Swapping side chains in a minibinder against a DUF3368 protein

The target is a DUF3368 domain-containing protein from Thiotrichaceae.

Target sequence: MIVVSNASPVIFLSKLGALELLAQCFDEVHIPEAVKTEIGDVVLPEFIQVTAISEFGQHYVSGAIGTLHAGELEAIWLTEEIDADLVILDDLRARQKAKSQNQTVTGILGILMFSKEKGFIEKATFAEYLDALVNVHGMWLSEKLLQKLKQ

Starting minibinder: MSELEKIFQRSVKDMRRILPKMTPEKKEKLGKKFAFFLGLMLKKKGFSEEEIEATVKGFLKEVEKEIQ

Structure prediction before any mutation:
């Protein structure tokens, strides 16, 4: 399974020391150059490929800038150029754009839920990461949903 | 080589790197997107409508070869 990621999932997992979850979930992990620029000094493990979009993609991005961030636009375009199975996006407008192009979309919560289901992380670790999503990453989850997911 | 010919050859090279392992349906869909953005690039650079039309048509012929 080939995935393209936006910046926020990489930043979040880096803060948790959990970037290796991406290698456990996926066979190939790509980030576009705009995402690499956005994440700055984050040290990336070797399995995360920085992959350039073509000149066609550069014109797509420049024509659509201001509708979404450059990293999101590059991720959406790169997903098509490498025939990726999945793109990781959390912003609602970015997710809607990717879905309108028939791309399969997940978010960081989906990555954590999959990791728990596959046994890559234990229930206690998953609960800790859910709390970090809310308290550090700033994702809104209702208290009812948060408690349900922890079960 | 003219600027137009250089752009054409570079576009064909990029397309041939990107499309080969895709299904024919995906090649056609993405190839048409490439042709659209090639046309916009040429317009932004100030090429005539006749030059743009001929170049995009030639590019689409190369995409068709990749589908077949």
């Amino acid at each position: 399974m080939i995935v393209v990621s936006n910046a926020s999932p990489v930043i979040f997992l880096s803060k948790l020391g959990a970037l290796e979850l991406l290698a456990q979930c996926f066979d190939e992990v790509h980030i576009p150059e705009a995402v690499k620029t956005e994440i700055g000094d984050v040290v990336l493990p070797e399995f995360i490929q920085v992959t350039a979009i073509s000149e066609f993609g550069q014109h797509y991005v420049s024509g659509a800038i201001g509708t979404l961030h450059a990293g999101e636009l590059e991720a959406i375009w790169l997903t098509e150029e490498i025939d990726a199975d999945l793109v990781i996006l959390d912003d609602l407008r970015a997710r809607q754009k990717a879905k309108s192009q028939n791309q399969t979309v997940t978010g960081i919560l989906g990555i954590l839920m999959f990791s728990k289901e596959k046994g890559f992380i234990e229930k206690a670790t998953f609960a800790e990461y859910l709390d970090a999503l809310v308290n550090v990453h700033g994702m809104w989850l209702s208290e009812k949903l948060l408690q349900k997911l922890k079960q | 080589m003219s600027e137009l010919e250089k752009i054409f050859q570079r576009s064909v090279k990029d397309m041939r790197r990107i499309l080969p392992k895709m299904t024919p349906e995906k090649k056609e869909k993405l190839g048409k997107k490439f042709a659209f953005f090639l046309g916009l690039m040429l317009k932004k650079k100030g090429f005539s409508e006749e030059e743009i039309e001929a170049t995009v048509k030639g590019f689409l012929k190369e995409v068709e070869k990749e589908i077949q």

Every judgment about binding comes from a predicted interface, so structures and outcomes alike are computed rather than measured.

The first candidate is R17V, which would seem to leave predicted affinity lower. In the binder's first helix, R17 only grazes target S54, and valine makes no steady contact. So faint a contact hardly explains the loss. The starting design remains the running best.

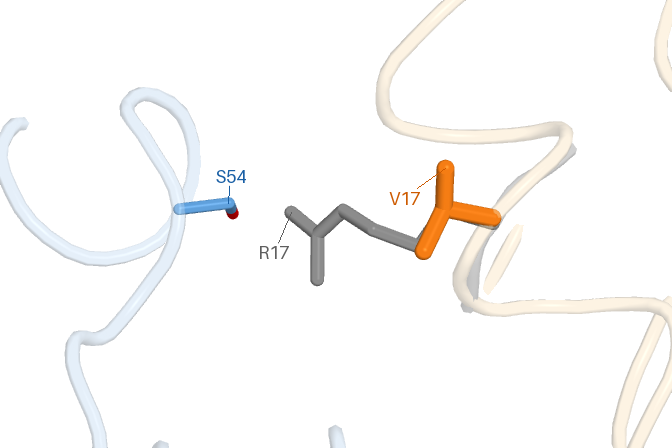
R17V near target S54, with the old side chain gray, the new one orange and target residues blue. The close-ups each come from a single predicted structure, whose polar contacts are dashed; the description keeps to bonds found in a majority of the models.

Next is S11W+F37H+K44T, and the predicted verdict is a large loss. Binder S11 rests against target F56, while F37, in the second helix, lies against target H59, Y60 and W77; binder K44 has no steady partner. The candidate cannot be placed reliably. Crowding by tryptophan or the more polar histidine ring could be responsible.

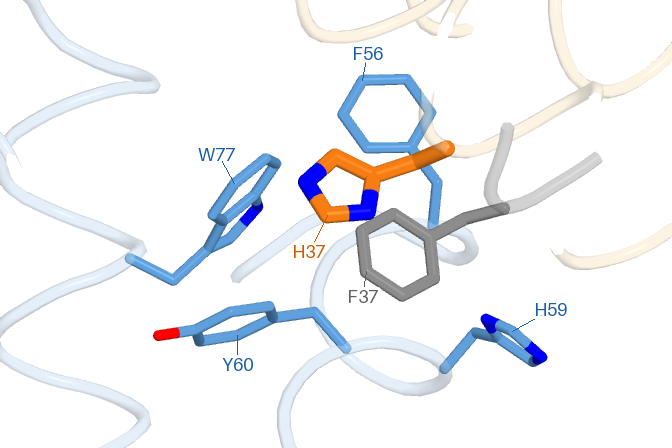
F37H among target F56, H59, Y60 and W77.

On this prediction, D14S+K33R+L38R would make binding far weaker, with no dependable pose. Replacing binder D14 removes a negative charge near target E55, which sounds helpful. However, the other swaps alter the salt bridge from binder K33 to target E80 and put a charge where leucine brushed target F56. Their effects cannot be separated.

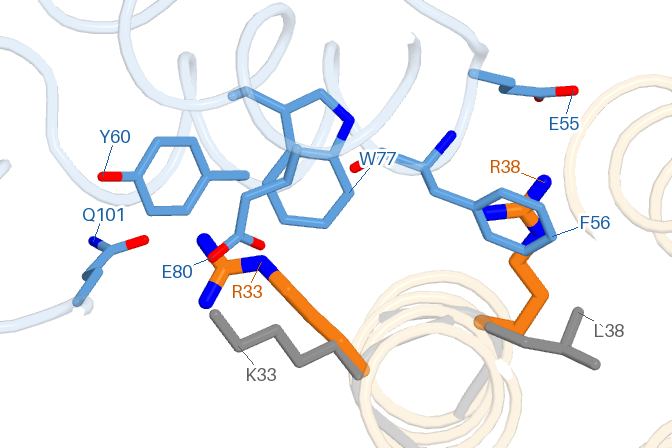
K33R+L38R laid onto the earlier pose, with target E55, F56, Y60, W77, E80 and Q101.

With I18K+L38F+F59I, predicted affinity falls sharply, and no clear pose emerges. Beforehand, binder I18 lies against target E81, while binder L38 and the third helix's F59 meet target F56, the leucine only lightly. Reshaping these hydrophobic side chains together may spoil the fit.

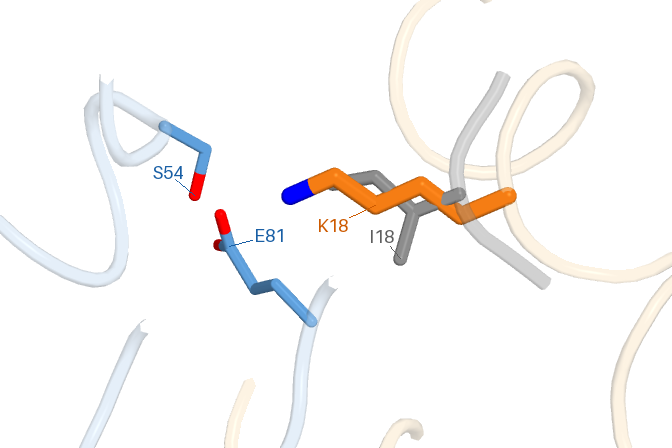
I18K laid onto the earlier pose, near target S54 and E81.

I18M+K33N+F34I appears to have little effect on modelled binding, although the pose changes. Binder residue 18 moves from target E81 to F56. Asparagine still touches target W77 and E80 but forms no salt bridge, and isoleucine keeps target F56 while trading W77 and E81 for Y60. The new arrangement may repay what it loses, but it is not carried forward.

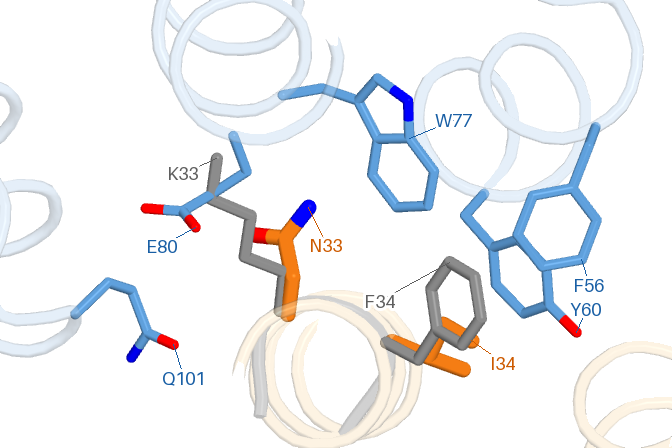
F34I+K33N with target F56, Y60, W77, E80 and Q101, the old binder laid onto the new pose.

It would seem that P20A+F37Y leaves predicted affinity far higher. Binder position 20 has no steady target contact before or after, and tyrosine meets target H59, Y60 and W77 as phenylalanine did. Tyrosine preserves the ring while adding a hydroxyl that may suit these partly polar aromatics, and replacing proline may steady the first helix. Neither swap can take sole credit, and both enter the running best.

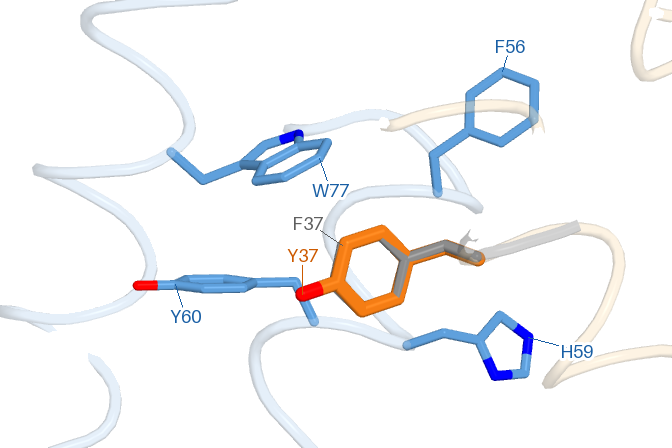
F37Y among target F56, H59, Y60 and W77.

For L30F+M41I, the computed verdict is a large loss. In the second helix, binder L30 touches target E80, and binder M41 touches target E55 and H59. The candidate has no trustworthy pose, so contacts cannot show whether the larger ring or the branched isoleucine is responsible.

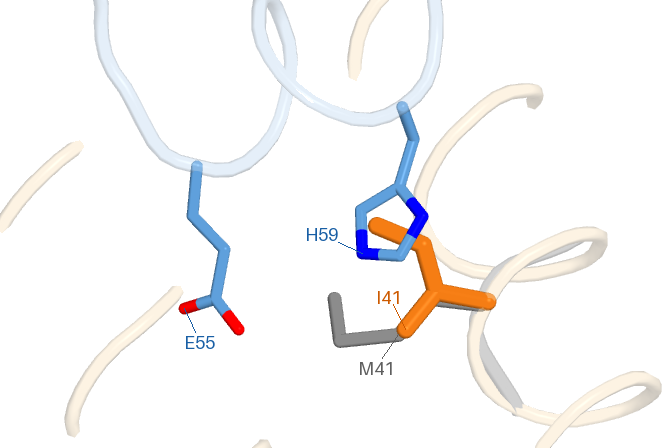
M41I laid onto the earlier pose, beside target E55 and H59.

L30F alone would, on this prediction, make binding far weaker, again without a reliable pose. This swap is therefore enough to account for the previous loss. A rigid ring probably fits poorly where leucine sits against target E80.

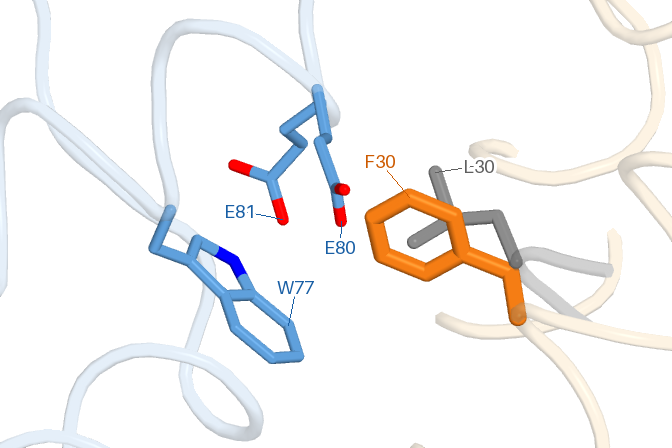
L30F beside target W77, E80 and E81.

With I18S, affinity is expected to decrease. Serine replaces isoleucine's packing against target E81 with a hydrogen bond to that residue's backbone, and binder M22 gains contact with target D83. A new hydrogen bond must compete with water, and here it apparently does not repay the lost nonpolar contact.

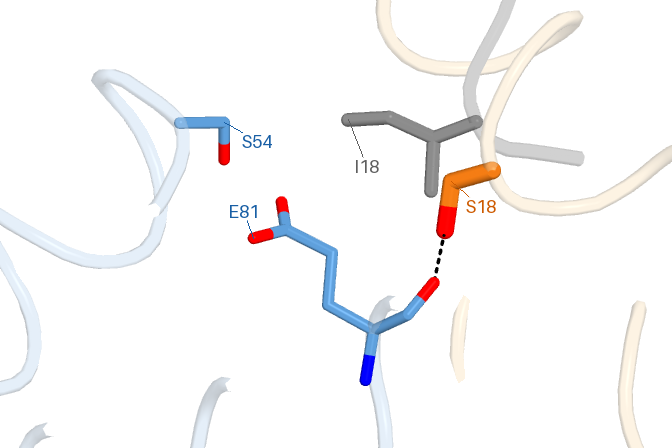
I18S near target S54 and E81.

R10E+L30F+Y37L appears to impair modelled binding severely, leaving the pose uncertain. It reverses the charge of binder R10, which pairs with target E55, and removes the ring facing target H59, Y60 and W77. Both look unfavorable, but L30F is already damaging alone, so their costs remain unknown.

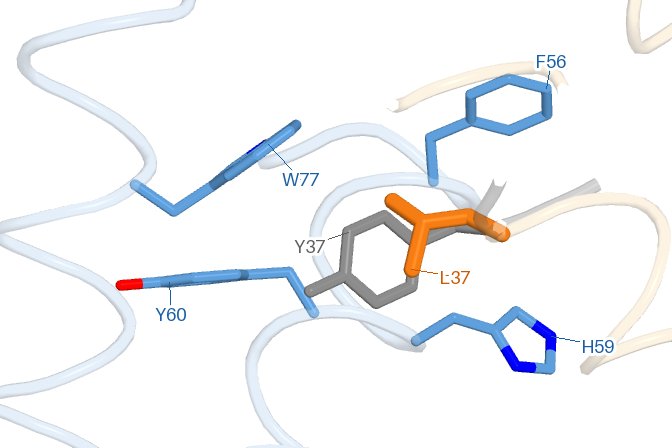
Y37L among target F56, H59, Y60 and W77.

K33Q would seem to leave predicted affinity lower. Glutamine stays against target W77 but, being neutral, loses the salt bridge to target E80. Binder F34 also loses touch with target E81. This single swap suggests that lysine's charge matters in this pose.

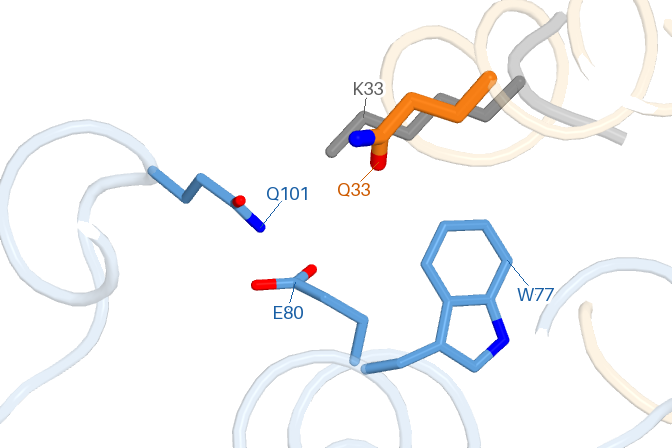
K33Q with target W77, E80 and Q101.

The predicted verdict on F34A is a large loss. Binder F34 spans target F56, W77 and E81 from the second helix, and with alanine no convincing pose is found. A lone methyl group probably leaves a gap in the middle of the interface.

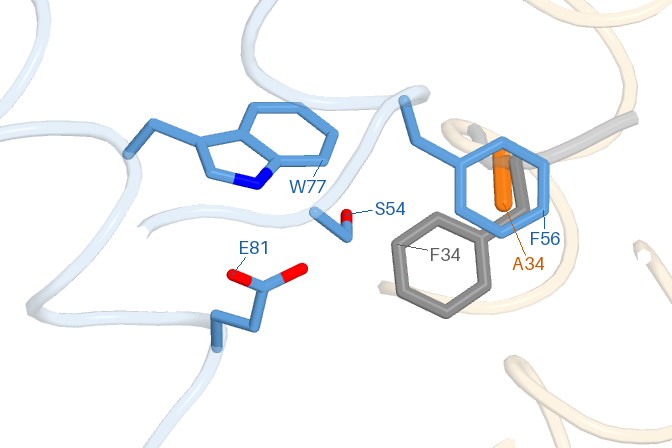
F34A with target S54, F56, W77 and E81.

On this prediction, F34Q+L40K+M41I would make binding stronger. Glutamine keeps only the contact with target F56, while binder L30 picks up target W77 and E81. Binder I41 meets target E55 and H59 as methionine did, K40 has no steady partner, and binder D14 no longer sits near the like charge of target E55. Position 34 may thus need reach more than a ring. No swap is isolated, and all three join the running best.

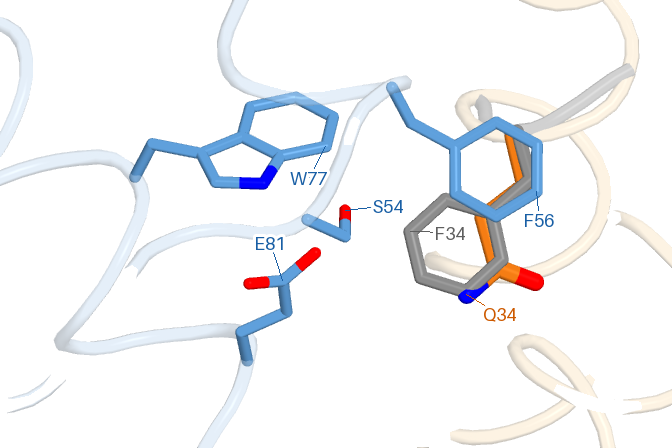
F34Q with target S54, F56, W77 and E81.

With I7V, affinity is expected to increase. Neither side chain at this first-helix position steadily touches the target, and binder L30 loses its contact with target E81, so the contacts do not explain the gain. The smaller valine might adjust how the binder's helices sit together. It is carried forward.

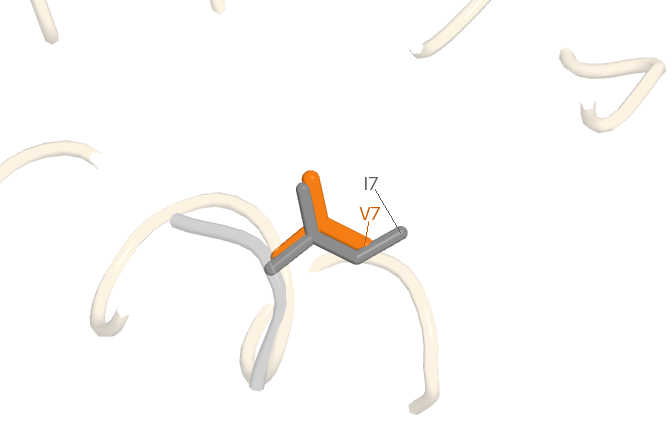
I7V, with no target residue close enough to be drawn.

K33Y appears to impair predicted binding greatly. Tyrosine still lies against target W77 but gives up both packing and the salt bridge with target E80. Binder K29 now pairs with that glutamate instead, which apparently cannot make up for replacing the lysine at 33 with a bulky ring.

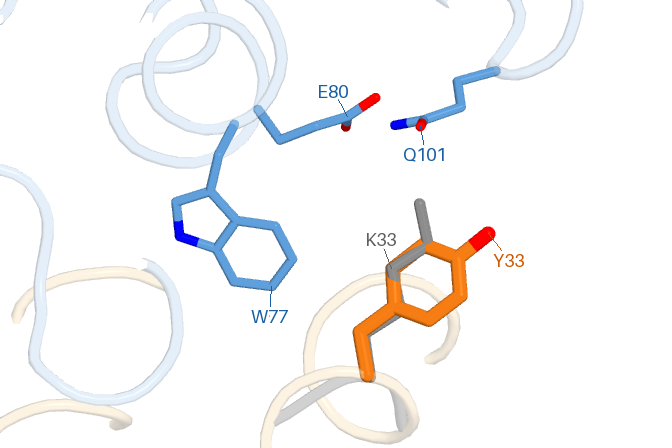
K33Y with target W77, E80 and Q101.

It would seem that K44T leaves modelled affinity about where it was. Lysine and threonine both merely skim target H59 from the second helix, consistent with a peripheral position. The running best keeps K44.

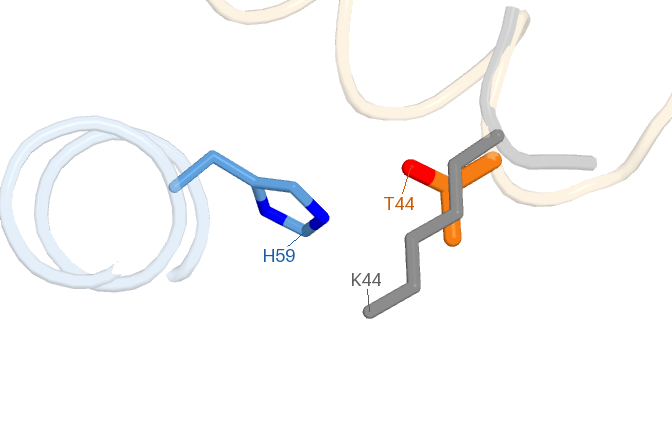
K44T near target H59.

For I18N+L30K, the computed verdict is a large loss, with no settled pose. Binder I18 covers target E81, and binder L30 covers target W77 and E80. Lysine near glutamate might look attractive, but these contacts probably rely on nonpolar surface, which even glutamate offers along its carbon stem. Either swap could be responsible.

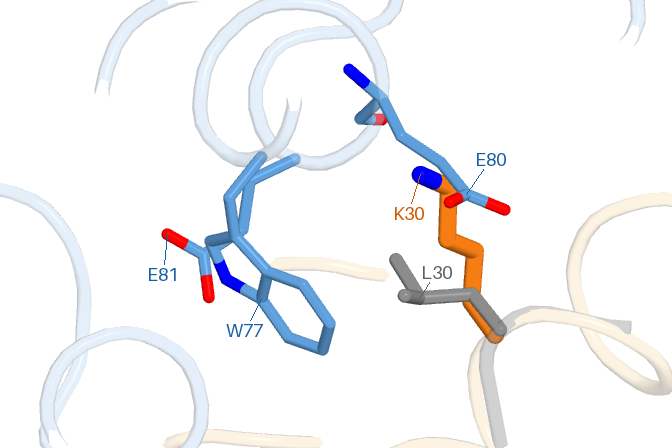
L30K laid onto the earlier pose, beside target W77, E80 and E81.

On this prediction, K40L+I41F+F59L would make binding far weaker. Beforehand, binder K40 grazes target H59, binder I41 meets target E55 and H59, and binder F59 meets target F56. The candidate cannot be positioned with confidence, so crowding at 41 and the missing ring at 59 are only possible causes.

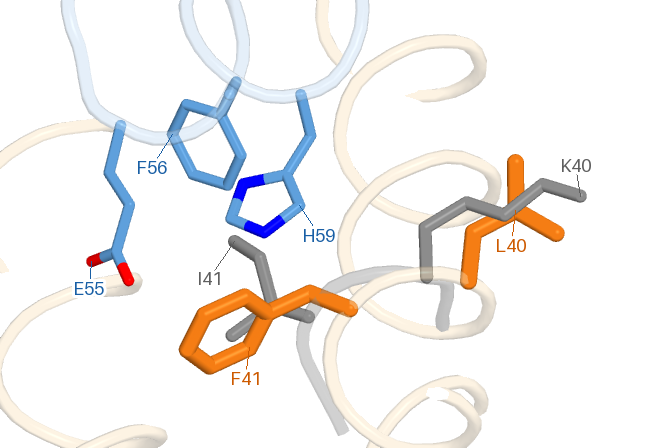
I41F+K40L laid onto the earlier pose, with target E55, F56 and H59.

With K29R, predicted affinity stays roughly put. In the second helix, lysine's hydrogen bond to the backbone of target Q101 gives way to a salt bridge from arginine to target E80. The exchange seems about even, and K29 stays.

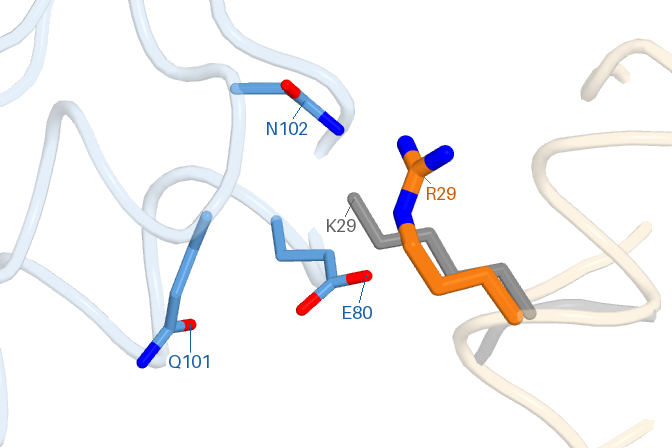
K29R with target E80, Q101 and N102.

The best design overall carries I7V+P20A+F34Q+F37Y+L40K+M41I. It has a confidently modelled interface and is predicted to bind far better than the start.

Final sequence: MSELEKVFQRSVKDMRRILAKMTPEKKEKLGKKQAFYLGKILKKKGFSEEEIEATVKGFLKEVEKEIQ

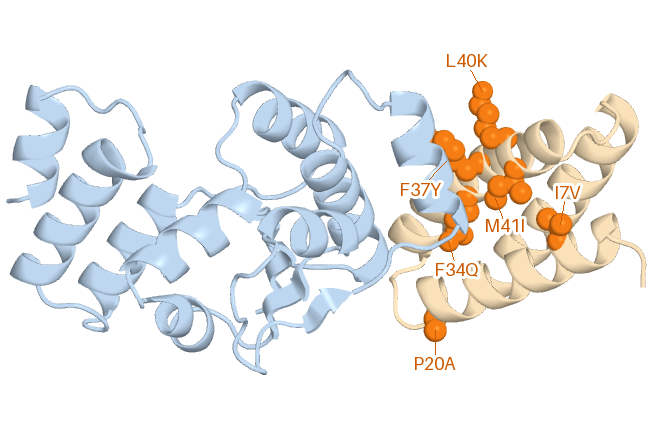
The final complex, with the target pale blue, the binder pale orange and side chains that differ from the start as orange spheres.

The predictions favor a binder that covers the target's aromatic patch of F56, H59, Y60 and W77 and meets the neighboring acids with positive charges. On the binder, that means an aromatic ring at 37, tyrosine in the best design, with leucine at 30, a nonpolar side chain at 18, isoleucine or methionine at 41, and enough length at 34 to reach target F56. Binder S11 and F59 also touch that ring, though neither is tested alone. Binder R10, K26 and K33 pair with target E55, D83 and E80 respectively, with the most direct evidence supporting K33.

The predictions argue against a ring at binder position 30, alanine at 34, serine at 18, valine at 17 and, in this pose, a neutral residue at 33. They also favor attention to positions outside the interface, since valine at 7 helps by itself and alanine in place of proline at 20 accompanies the largest predicted gain.